# Side-chain requirements for a nanobody against a *Flavobacterium* lipocalin-like protein

The site considered here, on a lipocalin-like domain-containing protein from *Flavobacterium*, poses a problem of mixed chemistry. Its strands and adjoining loops present glutamates, small polar residues and nonpolar side chains together. A binder must displace water from the nonpolar surface while compensating any charged or polar group that it buries.

Target sequence: MKKIFGLLLTLACLAGCSSDDNAKKDAVSLDQLAKRWYYKATKIGNSSSDYVHQPCGKDYLEFVAPNTVKELHWTDCQQDPETETGTYTVNAEINQLTTTLGTETVTYIIKKLNSKELEAETSIANAKVTFVFTSVP

Starting nanobody sequence: QVQLVESGGGLVQAGGSLRLSCAASGITSSIRVMGWYRQAPGKERELVAGILIGSGLTYYADSVKGRFTISRDNAKNTVYLQMNSLKPEDTAVYYCAALTRYTNEFSYWGQGTQVTVSS

Here is the predicted structure of the unmutated complex.
Amino acid sequence: MKKIFGLLLTLACLAGCSSDDNAKKDAVSLDQLAKRWYYKATKIGNSSSDYVHQPCGKDYLEFVAPNTVKELHWTDCQQDPETETGTYTVNAEINQLTTTLGTETVTYIIKKLNSKELEAETSIANAKVTFVFTSVP
Amino acid sequence: QVQLVESGGGLVQAGGSLRLSCAASGITSSIRVMGWYRQAPGKERELVAGILIGSGLTYYADSVKGRFTISRDNAKNTVYLQMNSLKPEDTAVYYCAALTRYTNEFSYWGQGTQVTVSS
Repeated sequence: MKKIFGLLLTLACLAGCSSDDNAKKDAVSLDQLAKRWYYKATKIGNSSSDYVHQPCGKDYLEFVAPNTVKELHWTDCQQDPETETGTYTVNAEINQLTTTLGTETVTYIIKKLNSKELEAETSIANAKVTFVFTSVP
Repeated sequence: QVQLVESGGGLVQAGGSLRLSCAASGITSSIRVMGWYRQAPGKERELVAGILIGSGLTYYADSVKGRFTISRDNAKNTVYLQMNSLKPEDTAVYYCAALTRYTNEFSYWGQGTQVTVSS
């Protein structure tokens, strides 16, 4: 039911002070997680579709170090957006991100993470769903 | 604050077809996922099909893939389950469900509609 965390690159000097290119090749670097991630697309199996935002604002997850996650969701533009603040943990060895928002705990496997894009897979309603996010507003 | 009402169940011969409908009301703009589950006597409730509202992506249990089709009418906030090539093993109470958050468990459920497939 719960998913496994990702691997974090640490101690640049021990790794030969490598560039960001090494992080892309070897492992998911969790350095980039703590920012605002706007929903961009959703994938199930081989199918993908762009995320559709309300005209008044974009939906997002935001991670604030060391352990705060926020979600914002616009249901319509005549109401304040729905917001929730919770906690997250990361297991970098297995690319696993766990969030708790309200009473719900969700475990993701991070499939991709760089300065601009986050791909996180979880089970939703008995389906394996990959959310694609962008840090670009 | 979402209510779900199913319709379209009934008795059908094996090999036949039925179309189930689920009308959503209330704060329907907050719905992120809709789906169908079923529960046969003596069994646990199981997934049949789902649809992600924003993207329109669909998914199916292996046991119904190729025979059942989930679809949605956005204008009416209604989700359909077209069930073709029905088998006696499809006999169950079918439940519509909805999520207003991206979680693993559905938040809202309909009352259920009985589907009986006779051999």

Every structure and binding outcome described here comes from computational prediction rather than measurement. Residues are numbered sequentially along each chain, without an antibody numbering scheme. Each design adds one mutation to the template, meaning the best design so far, and is compared with it. CDR1, CDR2 and CDR3 are the nanobody's binding loops.

## Aromatic and charged contacts of CDR3 and CDR1

The mutation Y102→Q replaces a CDR3 tyrosine that rests against target Y39, I124 and F131. Predicted affinity decreases, and the template is unchanged. The variant cannot be placed reliably on the target, but a plausible reason for the loss is that a flexible, polar amide covers these side chains less well than an aromatic ring does.

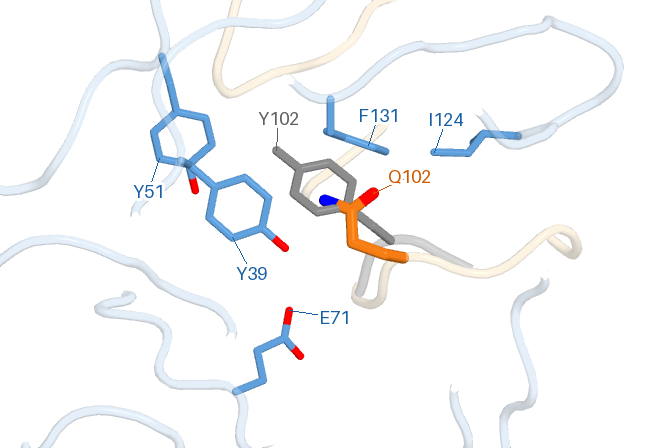
Y102→Q, with the old side chain in gray, the new one in orange, and target Y39, Y51, E71, I124 and F131 in blue. Throughout, dashed lines are the polar contacts of just the one model drawn; the description keeps to bonds found in a majority of the models.

In CDR1, R32 forms a salt bridge with target E71 and lies against target H73. R32→Y brings a large predicted loss, so the arginine stays. No dependable binding mode emerges. Tyrosine lacks the positive charge that complements the glutamate, which suggests that the ion pair matters.

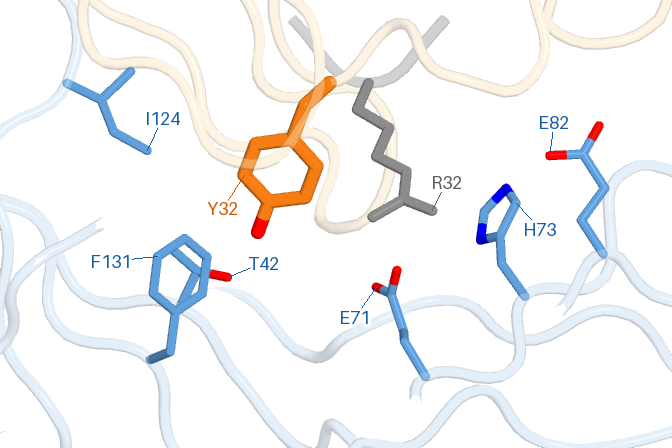
R32→Y among target residues including E71, H73 and E82.

R101→G removes a CDR3 side chain that pairs with target E84 and touches target E104. The mutation is predicted to strengthen binding, and this design becomes the template. The nanobody shifts: G101 only grazes target E104, and binder Y102 loses its contact with target I124. These contacts do not explain the gain, although glycine may allow a backbone conformation that arginine disfavors.

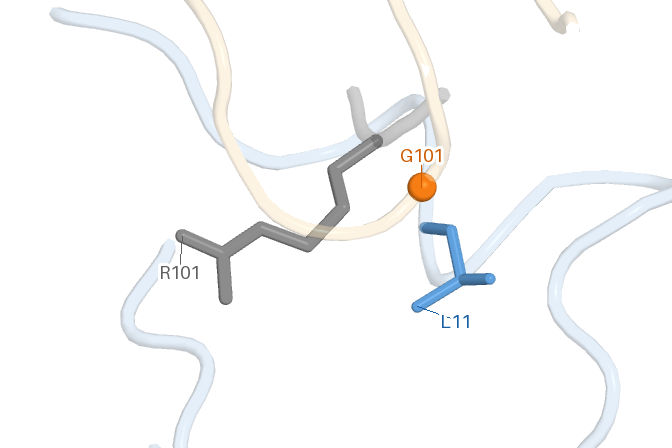
R101→G near target L11, with the old binder superimposed on the new pose.

In this template, binder Y102 makes only a glancing contact with target E104. With Y102→M, computed binding goes down sharply, and the tyrosine is retained. The variant's placement is uncertain. Methionine is nonpolar but lacks a rigid, flat ring, which may matter, though the sparse contact of the tyrosine here does not account for so large an effect.

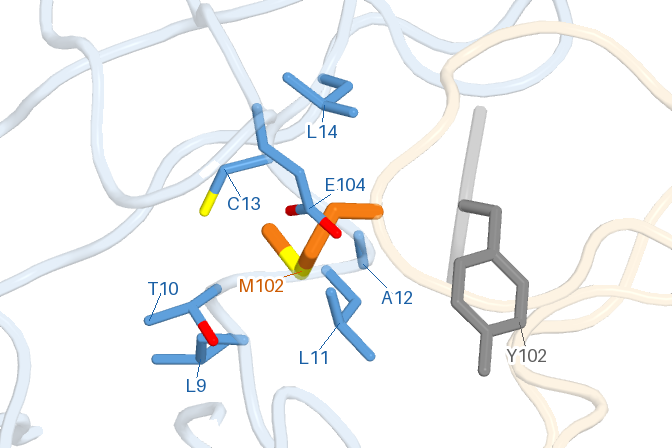
Y102→M superimposed on the earlier design's pose, with target L9 through L14 and E104.

## Around the target's A125 loop

Y59 of CDR2 lies against target I44 and A127 and forms a hydrogen bond with the backbone of target A125. The Y59→G design is expected to be a much weaker binder and is set aside. It has no well-defined position on the target. Glycine removes the ring and hydroxyl together and also loosens the backbone, so any of these changes could contribute.

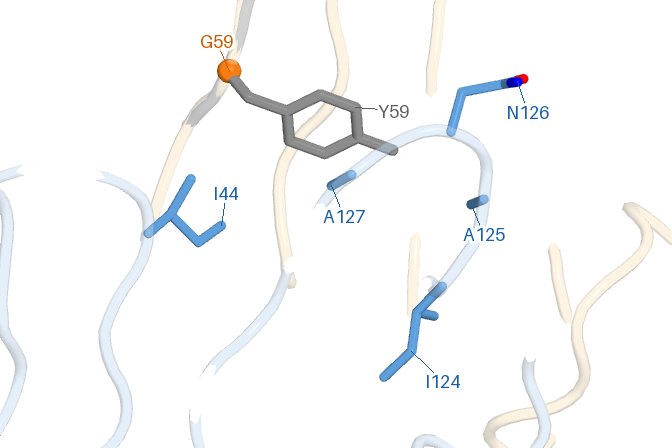
Y59→G superimposed on the earlier design's pose, with target I44 and I124 through A127.

F106→Y adds a hydroxyl to a CDR3 ring that contacts target A125. Predicted affinity decreases markedly, and the template keeps phenylalanine. The new tyrosine still touches that alanine, but the nanobody sits differently. The hydroxyl may be hard to accommodate in the previous arrangement, although the contacts show no specific conflict.

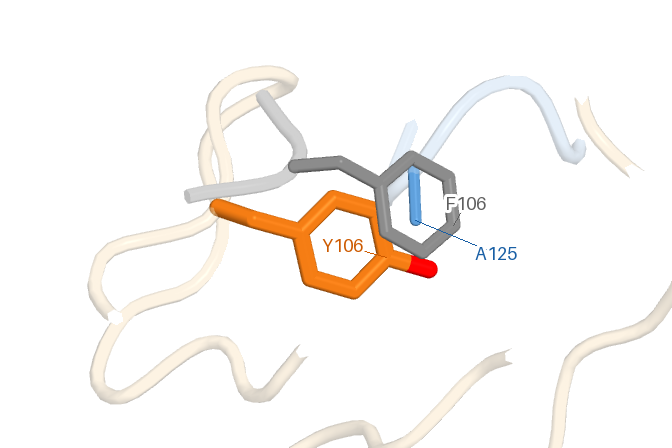
F106→Y beside target A125.

## The glutamate cluster

S30 in CDR1 has no persistent contact with the target. S30→R gives a predicted gain and is carried forward. In a shifted pose, the arginine forms salt bridges with target E71 and E104 and lies against target E82. Binder R32 recovers its contacts with target E71 and H73 and also pairs with target E82. Elsewhere, binder V33, Y37 and L52 lose contacts with target A125, N126 and I44, respectively. A long cationic side chain probably helps by reaching carboxylates that serine cannot.

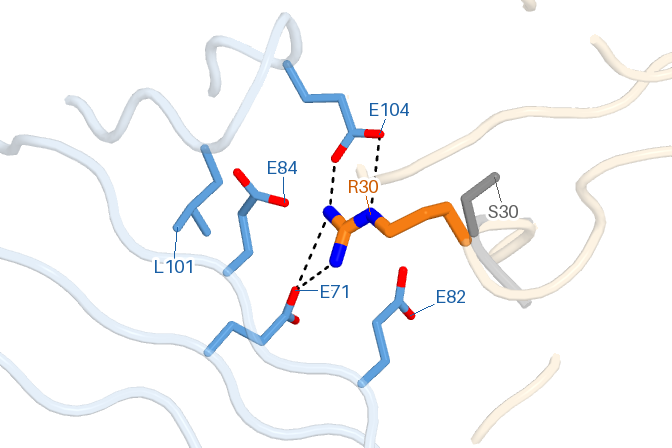
S30→R with target E71, E82, E84, L101 and E104, the old binder being superimposed on the new pose.

T103→V exchanges a hydroxyl for a methyl group in a CDR3 residue that rests on target E104. This is predicted to weaken binding greatly, and threonine remains. The valine merely brushes target T105, S123 and I124. Binder Y59 gains contact with target A127, but binder R30 and R32 lose contacts with target E82, and binder N104 loses a hydrogen bond to target N126. Since valine and threonine are similar in size and shape, the likely cause is the loss of polarity beside a carboxylate.

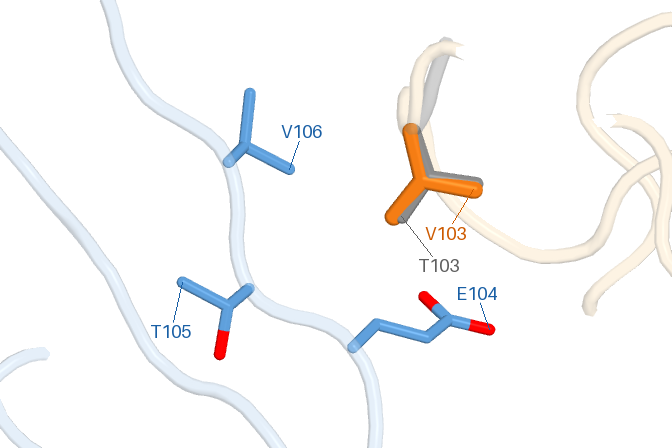
T103→V alongside target E104, T105 and V106.

## The nonpolar strand surface and its border

L52 of CDR2 touches target T42 and F131, and L52→F places a larger, aromatic side chain there. Computed binding goes up, making this design the template. The ring keeps both contacts and extends to target I44, I124 and V129. Binder R32 gains a hydrogen bond to target H73, while binder V33, S55 and F106 give up packing against target I124, T42 and A125, respectively. Fuller burial of the nonpolar patch probably outweighs those losses.

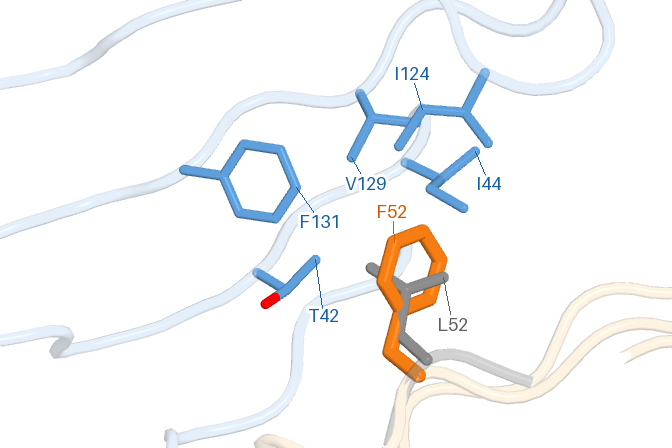
L52→F with target T42, I44, I124, V129 and F131.

Binder Y102 now lies against target Y39, V106, I124 and F131. Y102→H results in a predicted loss and is not kept. The histidine forms hydrogen bonds with target Y39 and E71 and packs among target L61, E71 and L101. Neighboring CDR3 contacts rearrange, and binder R32 loses its hydrogen bond to target H73. The smaller, more polar ring appears to trade away hydrophobic packing for hydrogen bonds that do not repay it.

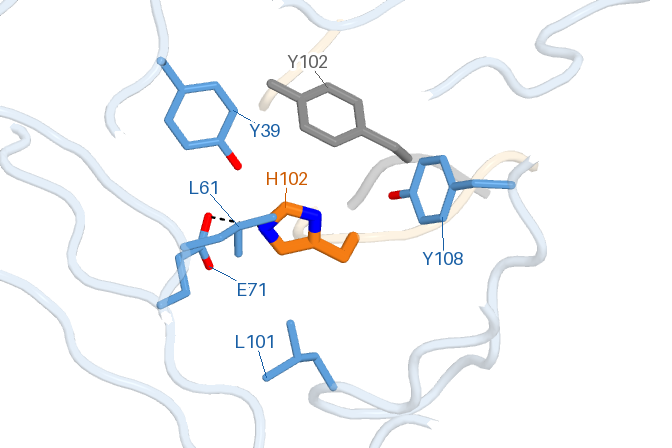
Y102→H with target Y39, L61, E71, L101 and Y108, the old binder being superimposed on the new pose.

S55→K lengthens and charges a CDR2 residue that forms a hydrogen bond with target T42 and touches target S49. Predicted affinity decreases steeply, so serine stays. No trustworthy pose is obtained. Lysine may be too long for a position where a short hydroxyl meets the strand, even on a target that offers acidic partners elsewhere.

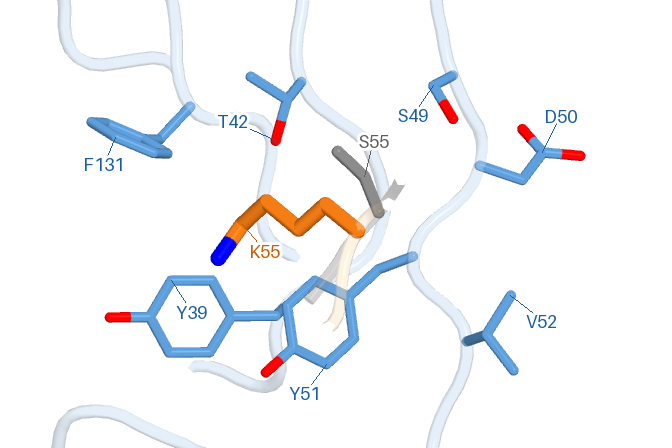
S55→K among target residues including T42, S49, D50 and Y51.

## The middle of CDR3

T103→Q puts a longer polar side chain in place of the binder threonine that lies on target E104. Computed binding is essentially unchanged, as is the template. Glutamine maintains the contact with the glutamate, although binder R32 loses its hydrogen bond to target H73. Set beside the valine result, this suggests that polarity matters more here than shape.

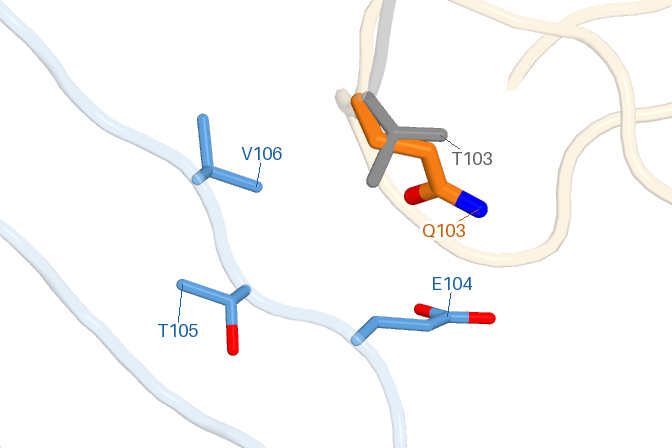
T103→Q alongside target E104, T105 and V106.

T103→S instead trims the methyl group from the same threonine, leaving a hydroxyl to face target E104. The design is expected to bind about as well as the template and does not replace it. Serine forms a hydrogen bond with the glutamate, while hydrogen bonds from the binder G101 backbone to target E104 and from binder R32 to target H73 disappear. These changes may roughly cancel, and again a polar residue is tolerated.

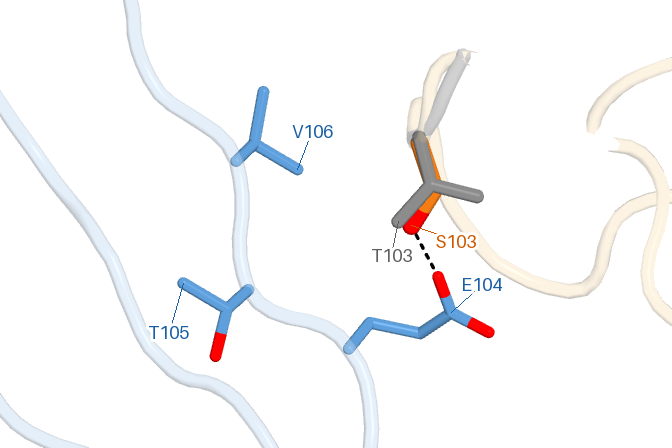
T103→S alongside target E104, T105 and V106.

Y102→F removes only the hydroxyl from the binder ring that contacts target Y39, V106, I124 and F131. Predicted affinity holds about level, and the template retains tyrosine. Phenylalanine keeps these contacts except that with target Y39, and binder Y59 loses its packing against target I44. Together with the glutamine, methionine and histidine designs, this points to the large, mostly nonpolar ring as the useful feature.

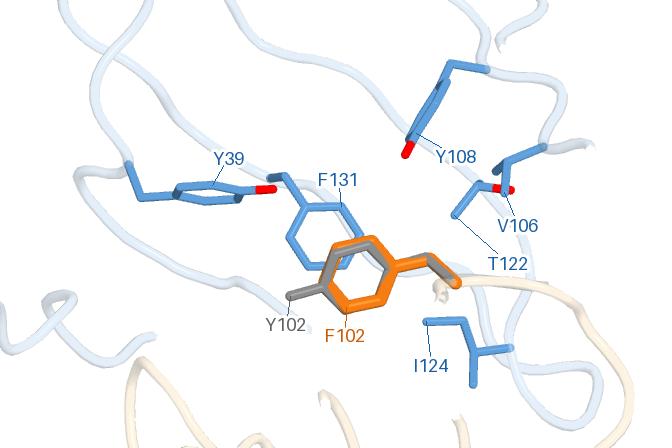
Y102→F with target Y39, V106, Y108, T122, I124 and F131.

## CDR2 and CDR3 along the target's backbone

L57 of CDR2 spans target T42, K43 and I44 on one strand and S47, S48 and S49 on the next. L57→S causes a large predicted loss and is discarded. The nanobody moves, bringing the serine against target Y51 and into a hydrogen bond with the backbone of target V52. Binder S55 also reaches target Y51, but binder R32 leaves target H73 and binder F52 leaves target T42. Leucine's nonpolar bulk probably holds CDR2 in position across the strands.

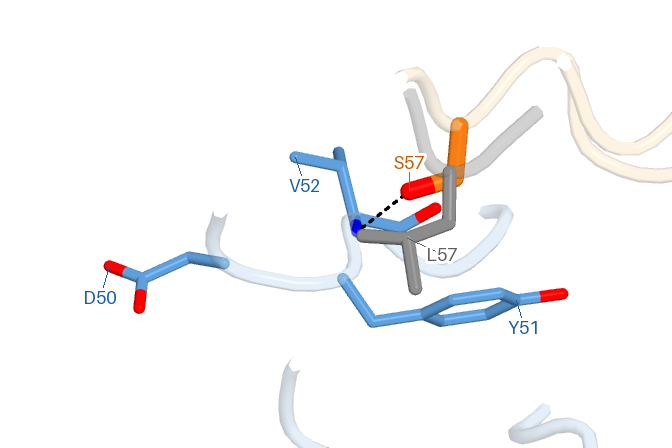
L57→S with target D50, Y51 and V52, the old binder being superimposed on the new pose.

Binder N104, in CDR3, touches target S123 and forms hydrogen bonds with target A125 and N126, including a backbone-to-backbone bond with the alanine. N104→T yields no appreciable predicted gain or loss, so asparagine stays. Of these contacts, threonine preserves only the bond between backbones. Among other adjustments, binder R30 exchanges target E84 for E71 and E104, and binder L99 meets target I124. The main-chain pairing may matter more than the amide, or the new contacts may compensate.

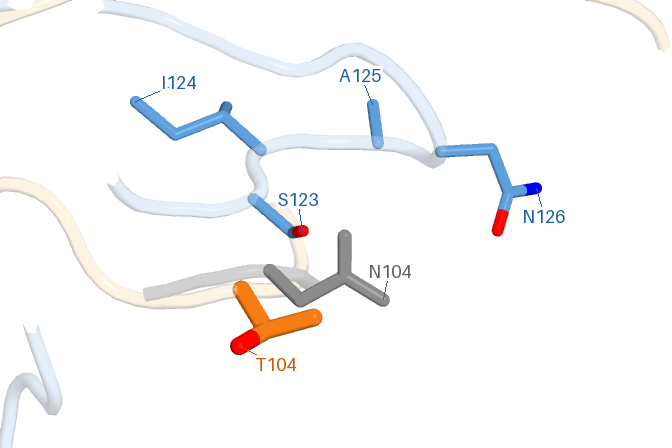
N104→T beside target S123, I124, A125 and N126.

S107→N alters a CDR3 serine that only skims target E104. Computed binding stays about the same, and the mutation is not adopted. Asparagine forms a hydrogen bond with that glutamate, and binder R30 gains a salt bridge with target E71. Such polar contacts may return little more than the cost of displacing water.

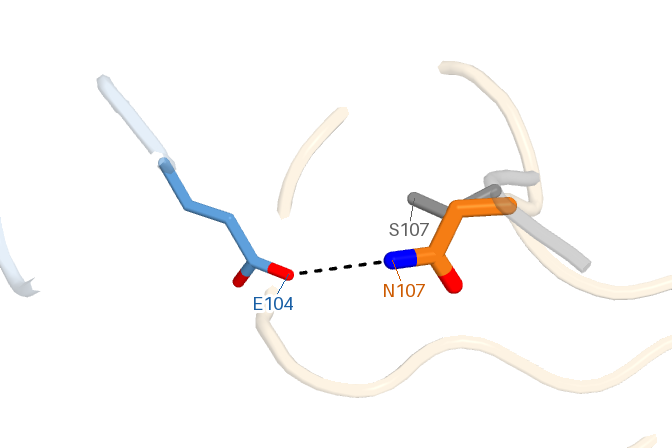
S107→N beside target E104.

G54 of CDR2 pairs through its backbone with the backbone of target V52. G54→S is predicted to weaken binding, and glycine is retained. Serine preserves the pairing and adds packing and a hydrogen bond with target Y51, while binder Y37 and Y59 gain contacts with target N126 and A125, respectively. However, binder R32 loses its salt bridge with target E71, binder F52 its packing against target I44, and binder G101 its hydrogen bond to target E104. The local additions seem to come at the expense of more valuable contacts elsewhere.

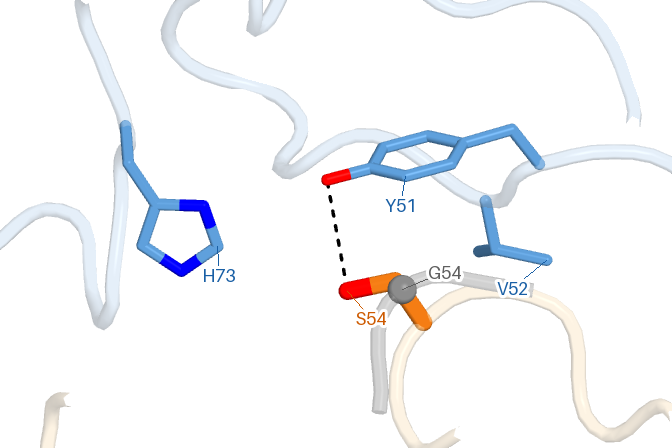
G54→S with target Y51, V52 and H73.

## The interface as a whole

The best design overall combines R101→G, S30→R and L52→F, and is expected to be a much stronger binder than the starting nanobody. Its interface is predicted with confidence.

Final nanobody sequence: QVQLVESGGGLVQAGGSLRLSCAASGITSRIRVMGWYRQAPGKERELVAGIFIGSGLTYYADSVKGRFTISRDNAKNTVYLQMNSLKPEDTAVYYCAALTGYTNEFSYWGQGTQVTVSS

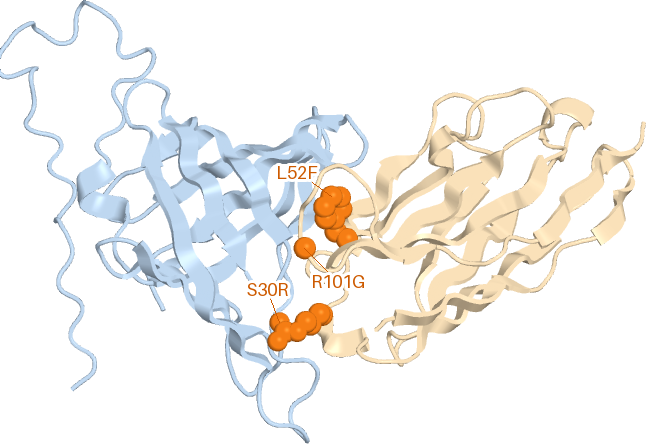
The final complex, with the target in pale blue, the nanobody in pale orange and the side chains that differ from the start as orange spheres.

The predictions favor a binder that meets the target's glutamates with positive charge and its nonpolar patch with aromatic rings. In CDR1, this means arginines at positions 30 and 32, facing target E71, E82 and E84, although the exact pairings vary between designs. Phenylalanine at binder position 52 and tyrosine or phenylalanine at 102 cover the surface around target I124 and F131, while binder L57 and Y59 extend the packing around target I44.

Around these contacts, the predictions favor glycine at binder positions 54 and 101, a short polar serine at 55, and phenylalanine over tyrosine at 106. Binder position 103 accepts threonine, serine or glutamine beside target E104. Position 104 accepts asparagine or threonine, both pairing with the backbone of target A125, and 107 accepts serine or asparagine.

The predictions disfavor removing the charge at binder position 32, stripping bulk from 57 or 59, placing a flexible or more polar residue at 102, making 103 nonpolar, and putting lysine at 55. An added hydrogen bond is not enough to raise predicted affinity, particularly when it comes at the cost of nonpolar packing or the CDR1 salt bridges.